# Minibinder edits against an acidic helical site on PspE

The site on the thiosulfate sulfurtransferase PspE posed a mixed chemical problem. Its helices presented a small nonpolar patch of leucine, proline and tyrosine among carboxylates and amides. Covering nonpolar surface is generally favorable, but any polar group buried along with it loses its water and needs a new partner.

Target sequence: MKHITIDALQDALQTGTEAHIIDVRTPEEFNEGHIKGAKNIPLDTIPASVDSFNDEDEYIIICKRGGRALQAAEYLDNEHLNITVVDQGMDDWKGEITK

Starting minibinder, 94 residues: SLGDPASAALRRAGYRALNTALFLASIDPEGPDAEEAAEYLRRNYDLILEYLLRFRRTEQAQLFLAMIEAWLDRYPNGPFAEPLRRLYDIVRAQ

Folding the sequences together gives this model.
């Protein structure tokens, strides 16, 4: 499974790179502000959502500080999905947010 | 390969059930959600055991066995540890 820093993700998005971003924070946290285009799949619902992922796509997993994202990413990587986990999280995000 | 459709289905279902059980236990391993993970493991116990016994020589099943051993070393007590240890001991005795 691949790792990326929050700063490298921000740089990639600033250059117009499109990404499949999965935010595993709670719906409450997500609604307070999230990366534009991110999809909210709360951590505890990841197993129920696994069959909705495409094995041809790369998914970038983010949470608040990296812990929940790593847990979700390990589960999804064990299901043979193409996963990149963000080592930090939204607490360190310096880019634009949306609601 | 163990390629008949029934063996492939057992492998996928057992794999998924074990991956899910370990994931649920990891969310809050010492908190109230640990009992929920233990119930999930008990409900799927025969499926997971059959998966591990039939496919124990595969790399992925060996990785799961190592994860189980590490999990029991870190969290040796509580509702998830007891059924998990019984599962592990049965597989290792073969």
């Amino acid at each position: 499974m691949k790792h990326i820093t929050i700063d490298a993700l921000q740089d990639a998005l600033q250059t117009g790179t499109e990404a499949h971003i999965i935010d595993v924070r709670t719906p409450e946290e997500f609604n307070e502000g999230h990366i534009k285009g991110a999809k909210n799949i709360p951590l505890d619902t990841i197993p129920a959502s696994v069959d909705s992922f495409n094995d041809e796509d790369e998914y970038i997993i983010i949470c608040k500080r990296g812990g929940r994202a790593l847990q979700a990413a390990e589960y999804l990587d064990n299901e043979h999905l193409n996963i990149t986990v963000v080592d930090q999280g939204m607490d360190d995000w310096k880019g634009e947010i949306t609601k | 390969s163990l390629g008949d459709p029934a063996s492939a289905a057992l492998r996928r279902a057992g794999y998924r059930a074990l991956n899910t059980a370990l994931f649920l236990a990891s969310i809050d391993p010492e908190g109230p959600d640990a009992e929920e993970a233990a119930e999930y493991l008990r409900r799927n116990y025969d499926l997971i055991l059959e998966y591990l016994l039939r496919f124990r020589r595969t790399e992925q099943a060996q990785l799961f066995l190592a994860m189980i051993e590490a999990w029991l070393d870190r969290y040796p007590n509580g509702p998830f540890a007891e059924p998990l240890r019984r599962l592990y001991d049965i597989v290792r005795a073969q």

All structures and binding effects below came from computation, and experiments might show something different.

The starting binder, which was the initial working design, engaged the site through helix 1. At one end, its Tyr15, Arg16 and Asn19 met the region around target Asn78 and Glu79. Further along, binder Thr20 and Phe23 faced target Pro47 and Tyr75, while binder Ser26 and Ile27 reached target Gln71 and Asp44, respectively.

## R16K, N19P and T20V

Together, R16K, N19P and T20V were predicted to impair binding severely, and the variant could not be placed reliably on the target. Binder Arg16 had formed salt bridges with target Asp51 and Glu79, while binder Asn19 and Thr20 had both hydrogen-bonded to target Tyr75. Lysine has a shorter reach than arginine, valine lacks threonine's hydroxyl, and proline disrupts helices. Any of these could have contributed.

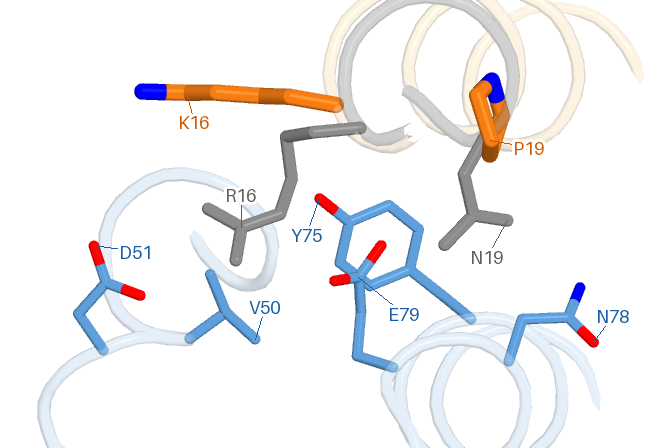
N19P and R16K overlaid on the earlier pose, with old side chains gray, new ones orange, and target Val50, Asp51, Tyr75, Asn78 and Glu79 blue. Throughout, dashed lines are the polar contacts of just the one model drawn; the text counts only contacts that most of the models share.

## Y15F, R16Y and I27V

The combination of Y15F, R16Y and I27V was also predicted to impair binding greatly. Phenylalanine lacked the hydroxyl with which binder Tyr15 had bonded to the backbone of target Asn78. Tyrosine at 16 offered the target's acids no positive charge, and valine shortened the side chain that had rested on target Asp44. No dependable complex emerged to help separate these effects.

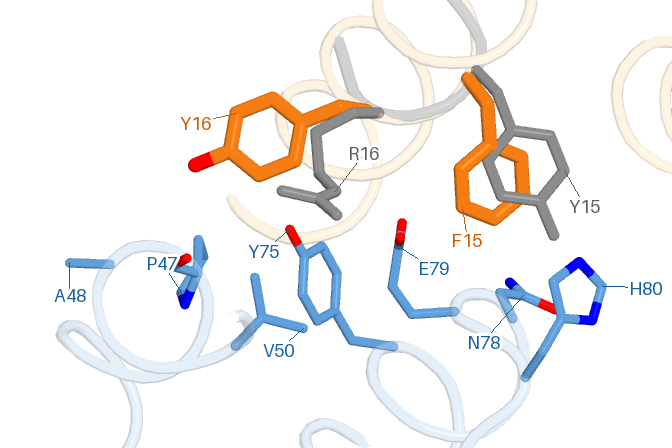
R16Y and Y15F superimposed on the earlier pose, near target Val50, Tyr75, Asn78 and Glu79.

## N19T

N19T alone was enough to impair predicted binding sharply, leaving the binding mode uncertain. Binder Asn19 had hydrogen-bonded to target Asn78, Glu79 and the backbone of Tyr75, and also lay against Tyr75. An amide can donate and accept hydrogen bonds in different directions. Threonine is polar too, but its shorter, branched side chain probably could not span those partners.

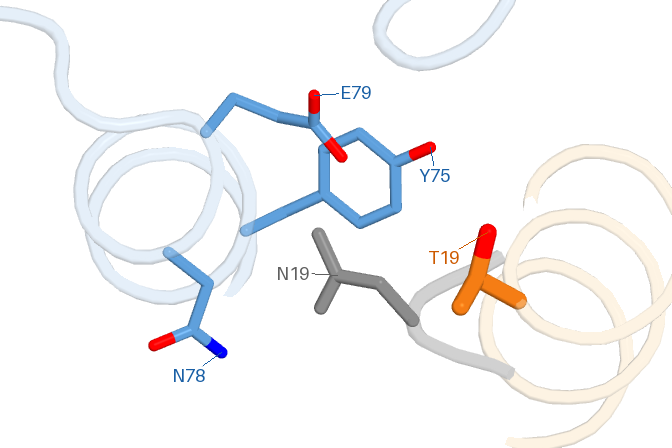
N19T beside target Tyr75, Asn78 and Glu79.

## R16I, S26R and I27K

Introducing R16I, S26R and I27K was predicted to impair binding heavily, with no trustworthy bound structure. The edits removed the cation that had paired with target Asp51 and Glu79 and added long cations at the other end of the helix, near target Gln71 and Asp44. Their individual effects were unresolved, but a more positive binder was evidently not sufficient for this acidic site.

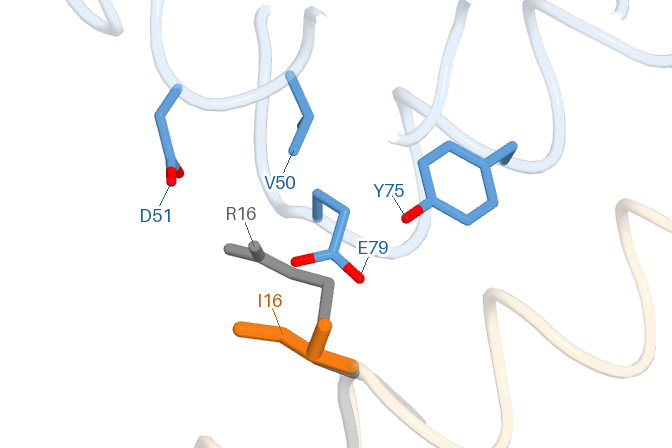
R16I laid onto the earlier pose, with target Val50, Asp51, Tyr75 and Glu79.

## Y15F, N19L and F64L

Y15F, N19L and F64L were predicted to impair binding, though the variant still docked. Binder Phe15 lay against target Asn78 without the former hydrogen bond. Binder Leu19 touched target Tyr75, Asn78 and Glu79 but could hydrogen-bond to none of them. Leu64, on binder helix 3, lost a faint contact with target Asn78, and binder Arg16 no longer packed against target Glu79. Covering polar groups without satisfying them was a plausible cost.

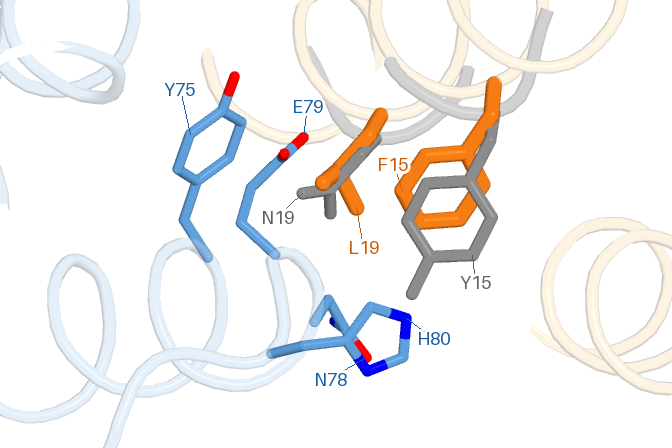
N19L and Y15F with target Tyr75, Asn78, Glu79 and His80.

## F23M

The single edit F23M was predicted to impair binding by a wide margin. Binder Phe23 had sat against target Leu43, Pro47, Gln71 and Tyr75, covering the site's nonpolar patch, and with methionine no convincing complex formed. Since methionine is also hydrophobic, the patch seemed to need something more specific, probably the breadth and rigidity of a ring.

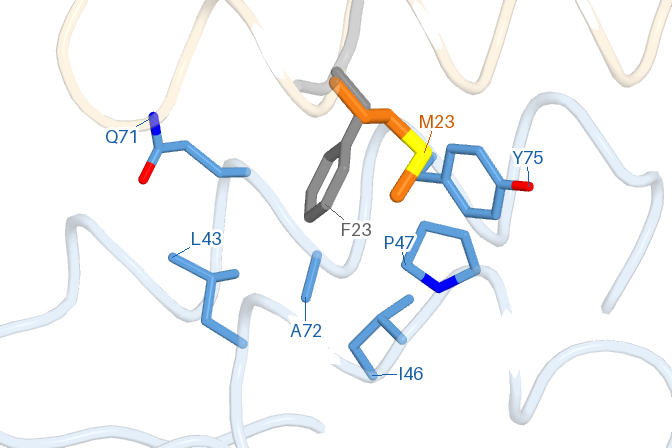
F23M overlaid on the earlier pose, among target Leu43, Pro47, Gln71 and Tyr75.

## Y15S, N19I and I27Q

Predicted binding was badly impaired by Y15S, N19I and I27Q, and the binder's placement became unreliable. Isoleucine could not reproduce the hydrogen bonds of binder Asn19, making it a reasonable suspect given N19T. However, serine also removed the ring that had met target Asn78 and Glu79, and glutamine changed the residue facing target Asp44, so the cause was not isolated.

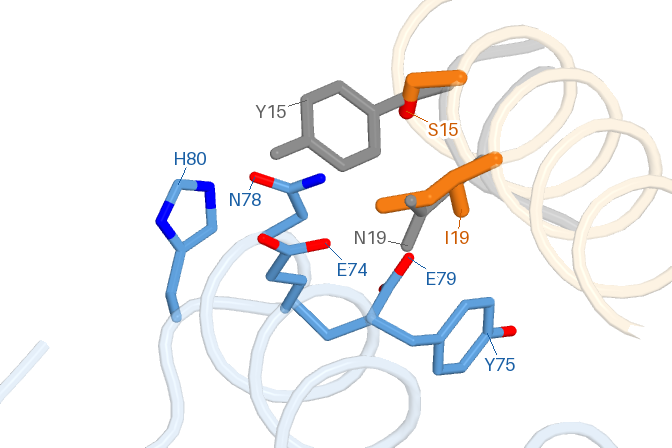
N19I and Y15S set on the earlier pose, near target Glu74, Tyr75, Asn78, Glu79 and His80.

## S26A

S26A was predicted to impair binding. Binder Ser26 had hydrogen-bonded to target Gln71 through its own backbone, and alanine kept that bond, so the contacts did not explain the decline. A hydroxyl may simply have suited the neighboring amide better than a bare methyl group.

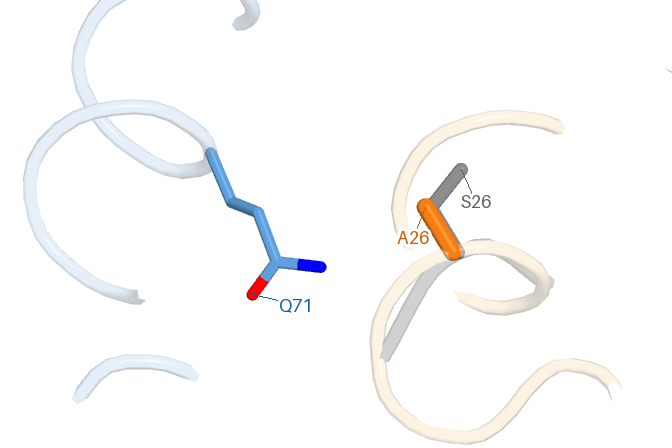
S26A next to target Gln71.

## T20R

With T20R, modelled binding was strongly impaired. Binder Thr20 had nestled against target Pro47 while hydrogen-bonding to target Tyr75, a role suited to a small side chain bearing both a methyl and a hydroxyl. Arginine gave no credible docked arrangement, probably because it was too large for that space. The starting sequence remained the working design.

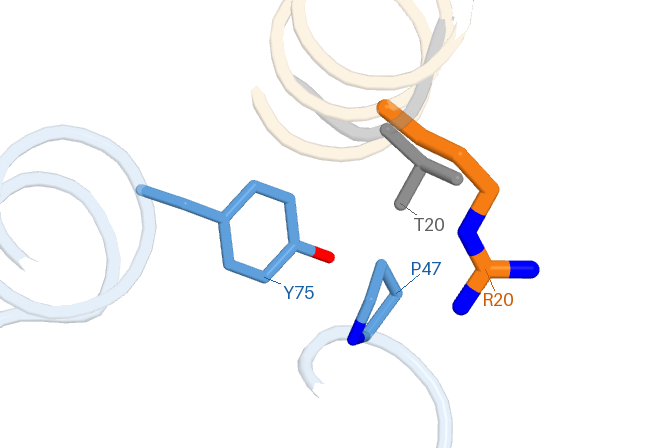
T20R with target Pro47 and Tyr75.

## Y15S, D28Y and E50A

Together, Y15S, D28Y and E50A were predicted to improve binding greatly, and this variant became the working design. Binder Ser15 gave up the hydrogen bond to target Asn78 and only grazed Glu79. Tyr28, in a binder loop, brushed target Asp44, while position 50 on binder helix 2 had no stable target contact before or after.

The clearer gains appeared at unedited positions. Binder Ile27 now rested against target Leu43, and binder Gln60 hydrogen-bonded to the backbone of target Asn78. A smaller residue at 15 may have made room for Gln60, and removing two carboxylates may have eased repulsion from the acidic site. Both explanations were inferences, since none of these edits was tested alone.

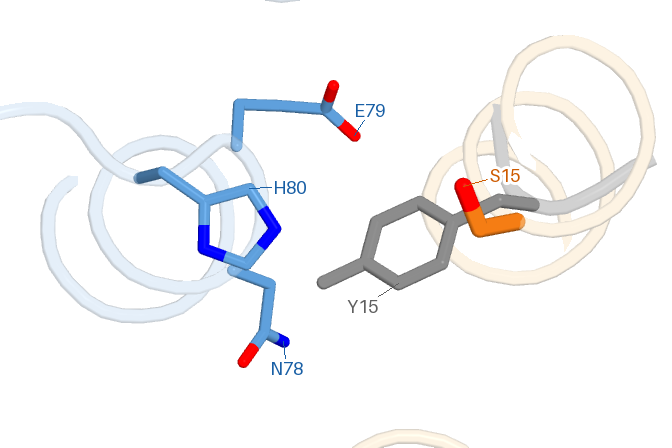
Y15S beside target Asn78, Glu79 and His80.

## P32M

On the new working design, P32M was predicted to impair binding severely. Neither residue at this position, at the start of binder helix 2, made lasting contact with the target. Yet binder Gln60 lost its bond to target Asn78, and binder Glu36 came close to the like-charged target Asp44. Proline restricts the backbone and often suits a helix's first turn, so replacing it may have shifted how the binder sat.

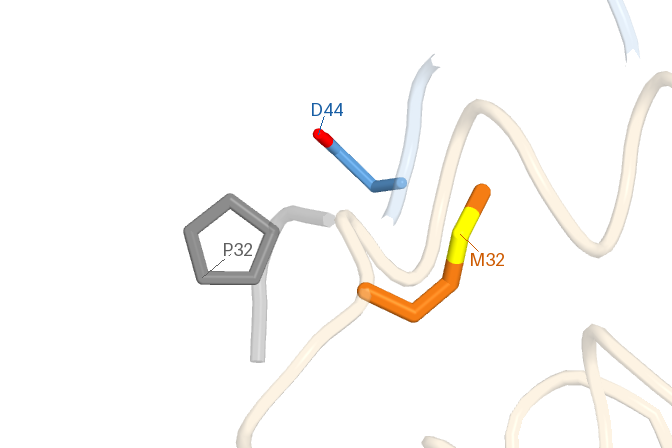
P32M with target Asp44, the old binder superimposed on the new pose.

## R16K, N19L and M67H

R16K, N19L and M67H sharply impaired predicted binding, and no well-defined complex remained. Binder Arg16 had been lying against target Val50 as well as pairing with Asp51 and Glu79, which lysine might not manage. Leucine again removed the amide at 19, and histidine replaced a helix 3 methionine that had skimmed target Asn78. An earlier variant containing N19L had still docked, suggesting that the companion edits or the changed background also mattered.

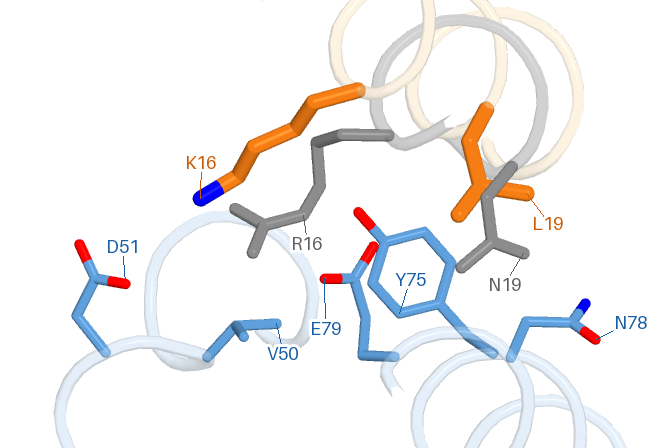
N19L and R16K with target Val50, Asp51, Tyr75, Asn78 and Glu79.

## W71Y

W71Y was predicted to improve binding and was carried into the working design. Neither tryptophan nor tyrosine at this position on binder helix 3 held a persistent contact with the target, so the interface offered no direct explanation. The smaller aromatic ring may have let the binder's helices settle together more favorably.

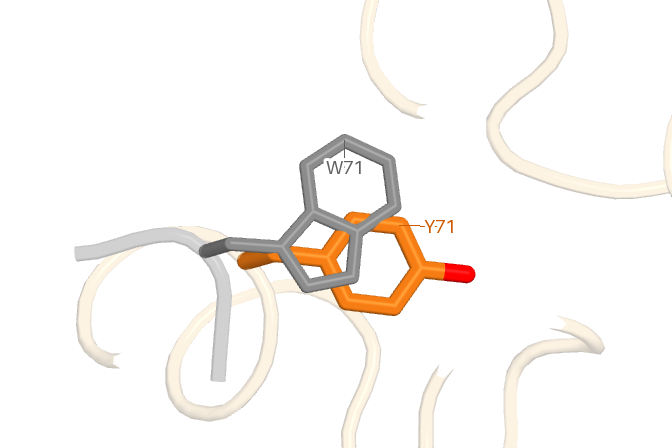
W71Y, with no target residue close enough to be drawn.

## T20L, F23S and L63T

Combining T20L, F23S and L63T was predicted to impair binding greatly, leaving the binder's orientation unresolved. Leucine at 20 could not hydrogen-bond to target Tyr75, and serine at 23 offered little to cover target Leu43 and Pro47. Binder Leu63 had made only glancing contact with target Asn78. The earlier single edits made positions 20 and 23 the likelier causes, without excluding 63.

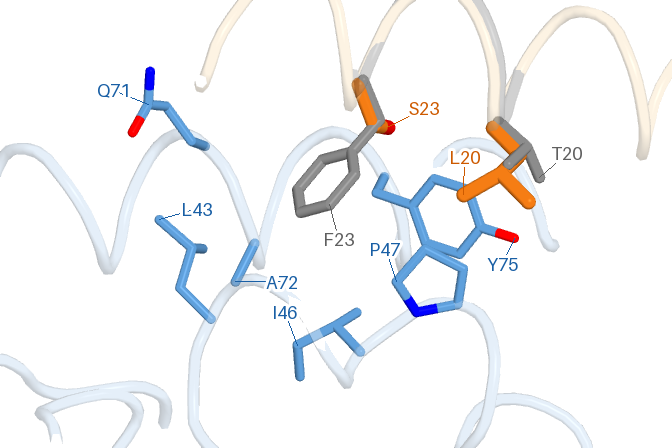
F23S and T20L laid onto the earlier pose, among target Leu43, Pro47, Gln71 and Tyr75.

## D4G, D33K and D46P

D4G, D33K and D46P left predicted binding essentially unchanged and were not retained. Position 4 lay in a binder loop and the others in helix 2, all without sustained target contact. Binder Tyr28 gained a hydrogen bond to target Asp44, with no net benefit. Removing acids was therefore no general recipe, although a helical proline might have offset some gain.

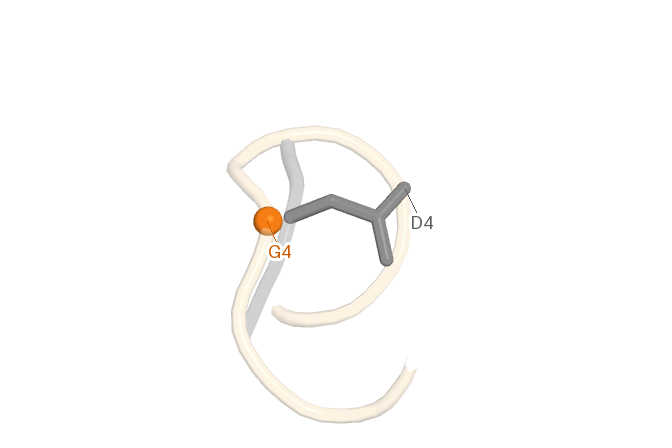
D4G, with no target residue near enough to appear.

## N19G

A large impairment of binding was predicted for N19G, which gave no reliable complex. Glycine removed the side chain that had linked target Tyr75, Asn78 and Glu79, and it also tends to loosen helices. Alongside N19T, this suggested that the position depended on asparagine's particular reach and hydrogen-bonding pattern.

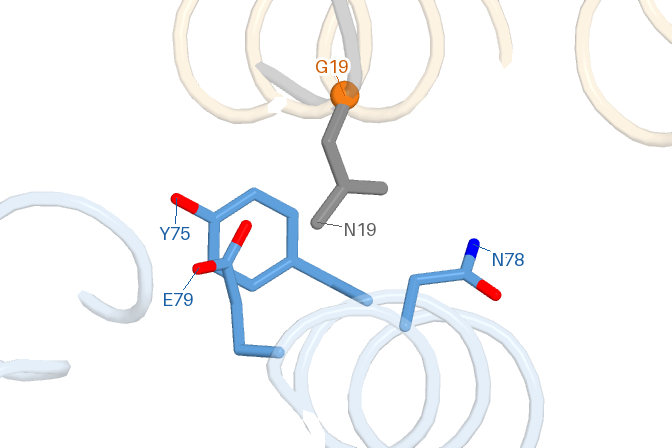
N19G overlaid on the earlier pose, with target Tyr75, Asn78 and Glu79.

## T20D, F23H and E35A

T20D, F23H and E35A were predicted to impair binding heavily, and the docking was again uncertain. Aspartate put a charge where binder Thr20 had met target Pro47, on an already acidic site. Histidine kept a ring at 23, but a smaller and more polar one. Binder Glu35 had not engaged the target consistently, so added polarity over the nonpolar patch was the likelier, though unproven, cause.

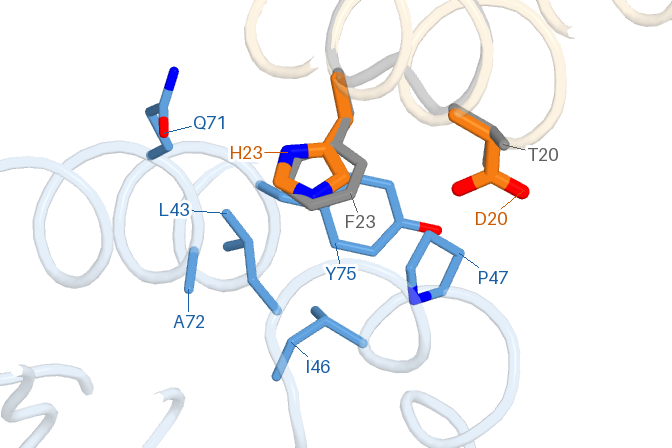
F23H and T20D superimposed on the earlier pose, near target Leu43, Pro47, Gln71 and Tyr75.

## The design with Y15S, D28Y, E50A and W71Y

The best design overall carried Y15S, D28Y, E50A and W71Y. Together they were predicted to improve binding greatly over the start, and the interface was modelled with confidence.

Final sequence: SLGDPASAALRRAGSRALNTALFLASIYPEGPDAEEAAEYLRRNYDLILAYLLRFRRTEQAQLFLAMIEAYLDRYPNGPFAEPLRRLYDIVRAQ

Binder Arg16, Asn19, Thr20 and Phe23 kept their original partners. Binder Ser26 now bonded to target Gln71 through its side chain as well as its backbone, binder Ile27 lay against target Leu43, Asp44 and Gln71, and binder Phe64 rested on target Asn78.

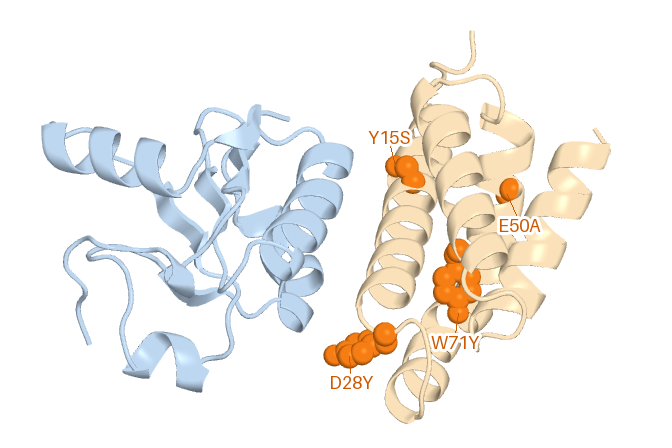
The whole final complex, with the target pale blue, the binder pale orange and the side chains changed from the start as orange spheres.

## What this target wants from a binder

The predictions favored a helix face that matched the site's chemistry along its length. Single edits gave the strongest support to asparagine at binder position 19 for the polar groups of target Tyr75, Asn78 and Glu79, compact threonine at 20 beside target Pro47 and Tyr75, and phenylalanine at 23 over the nonpolar patch. Serine was preferred to alanine at 26. Arginine at 16, bridging target Asp51 and Glu79, and isoleucine at 27 also appeared useful, although they were changed only in combinations.

The predictions disfavored losing the amide at 19, putting a long charged residue at 20, replacing the ring at 23 with a flexible chain, and exchanging binder Pro32 for methionine. The modelled gains came from edits at the rim of the interface or away from it, with the central side chains left intact.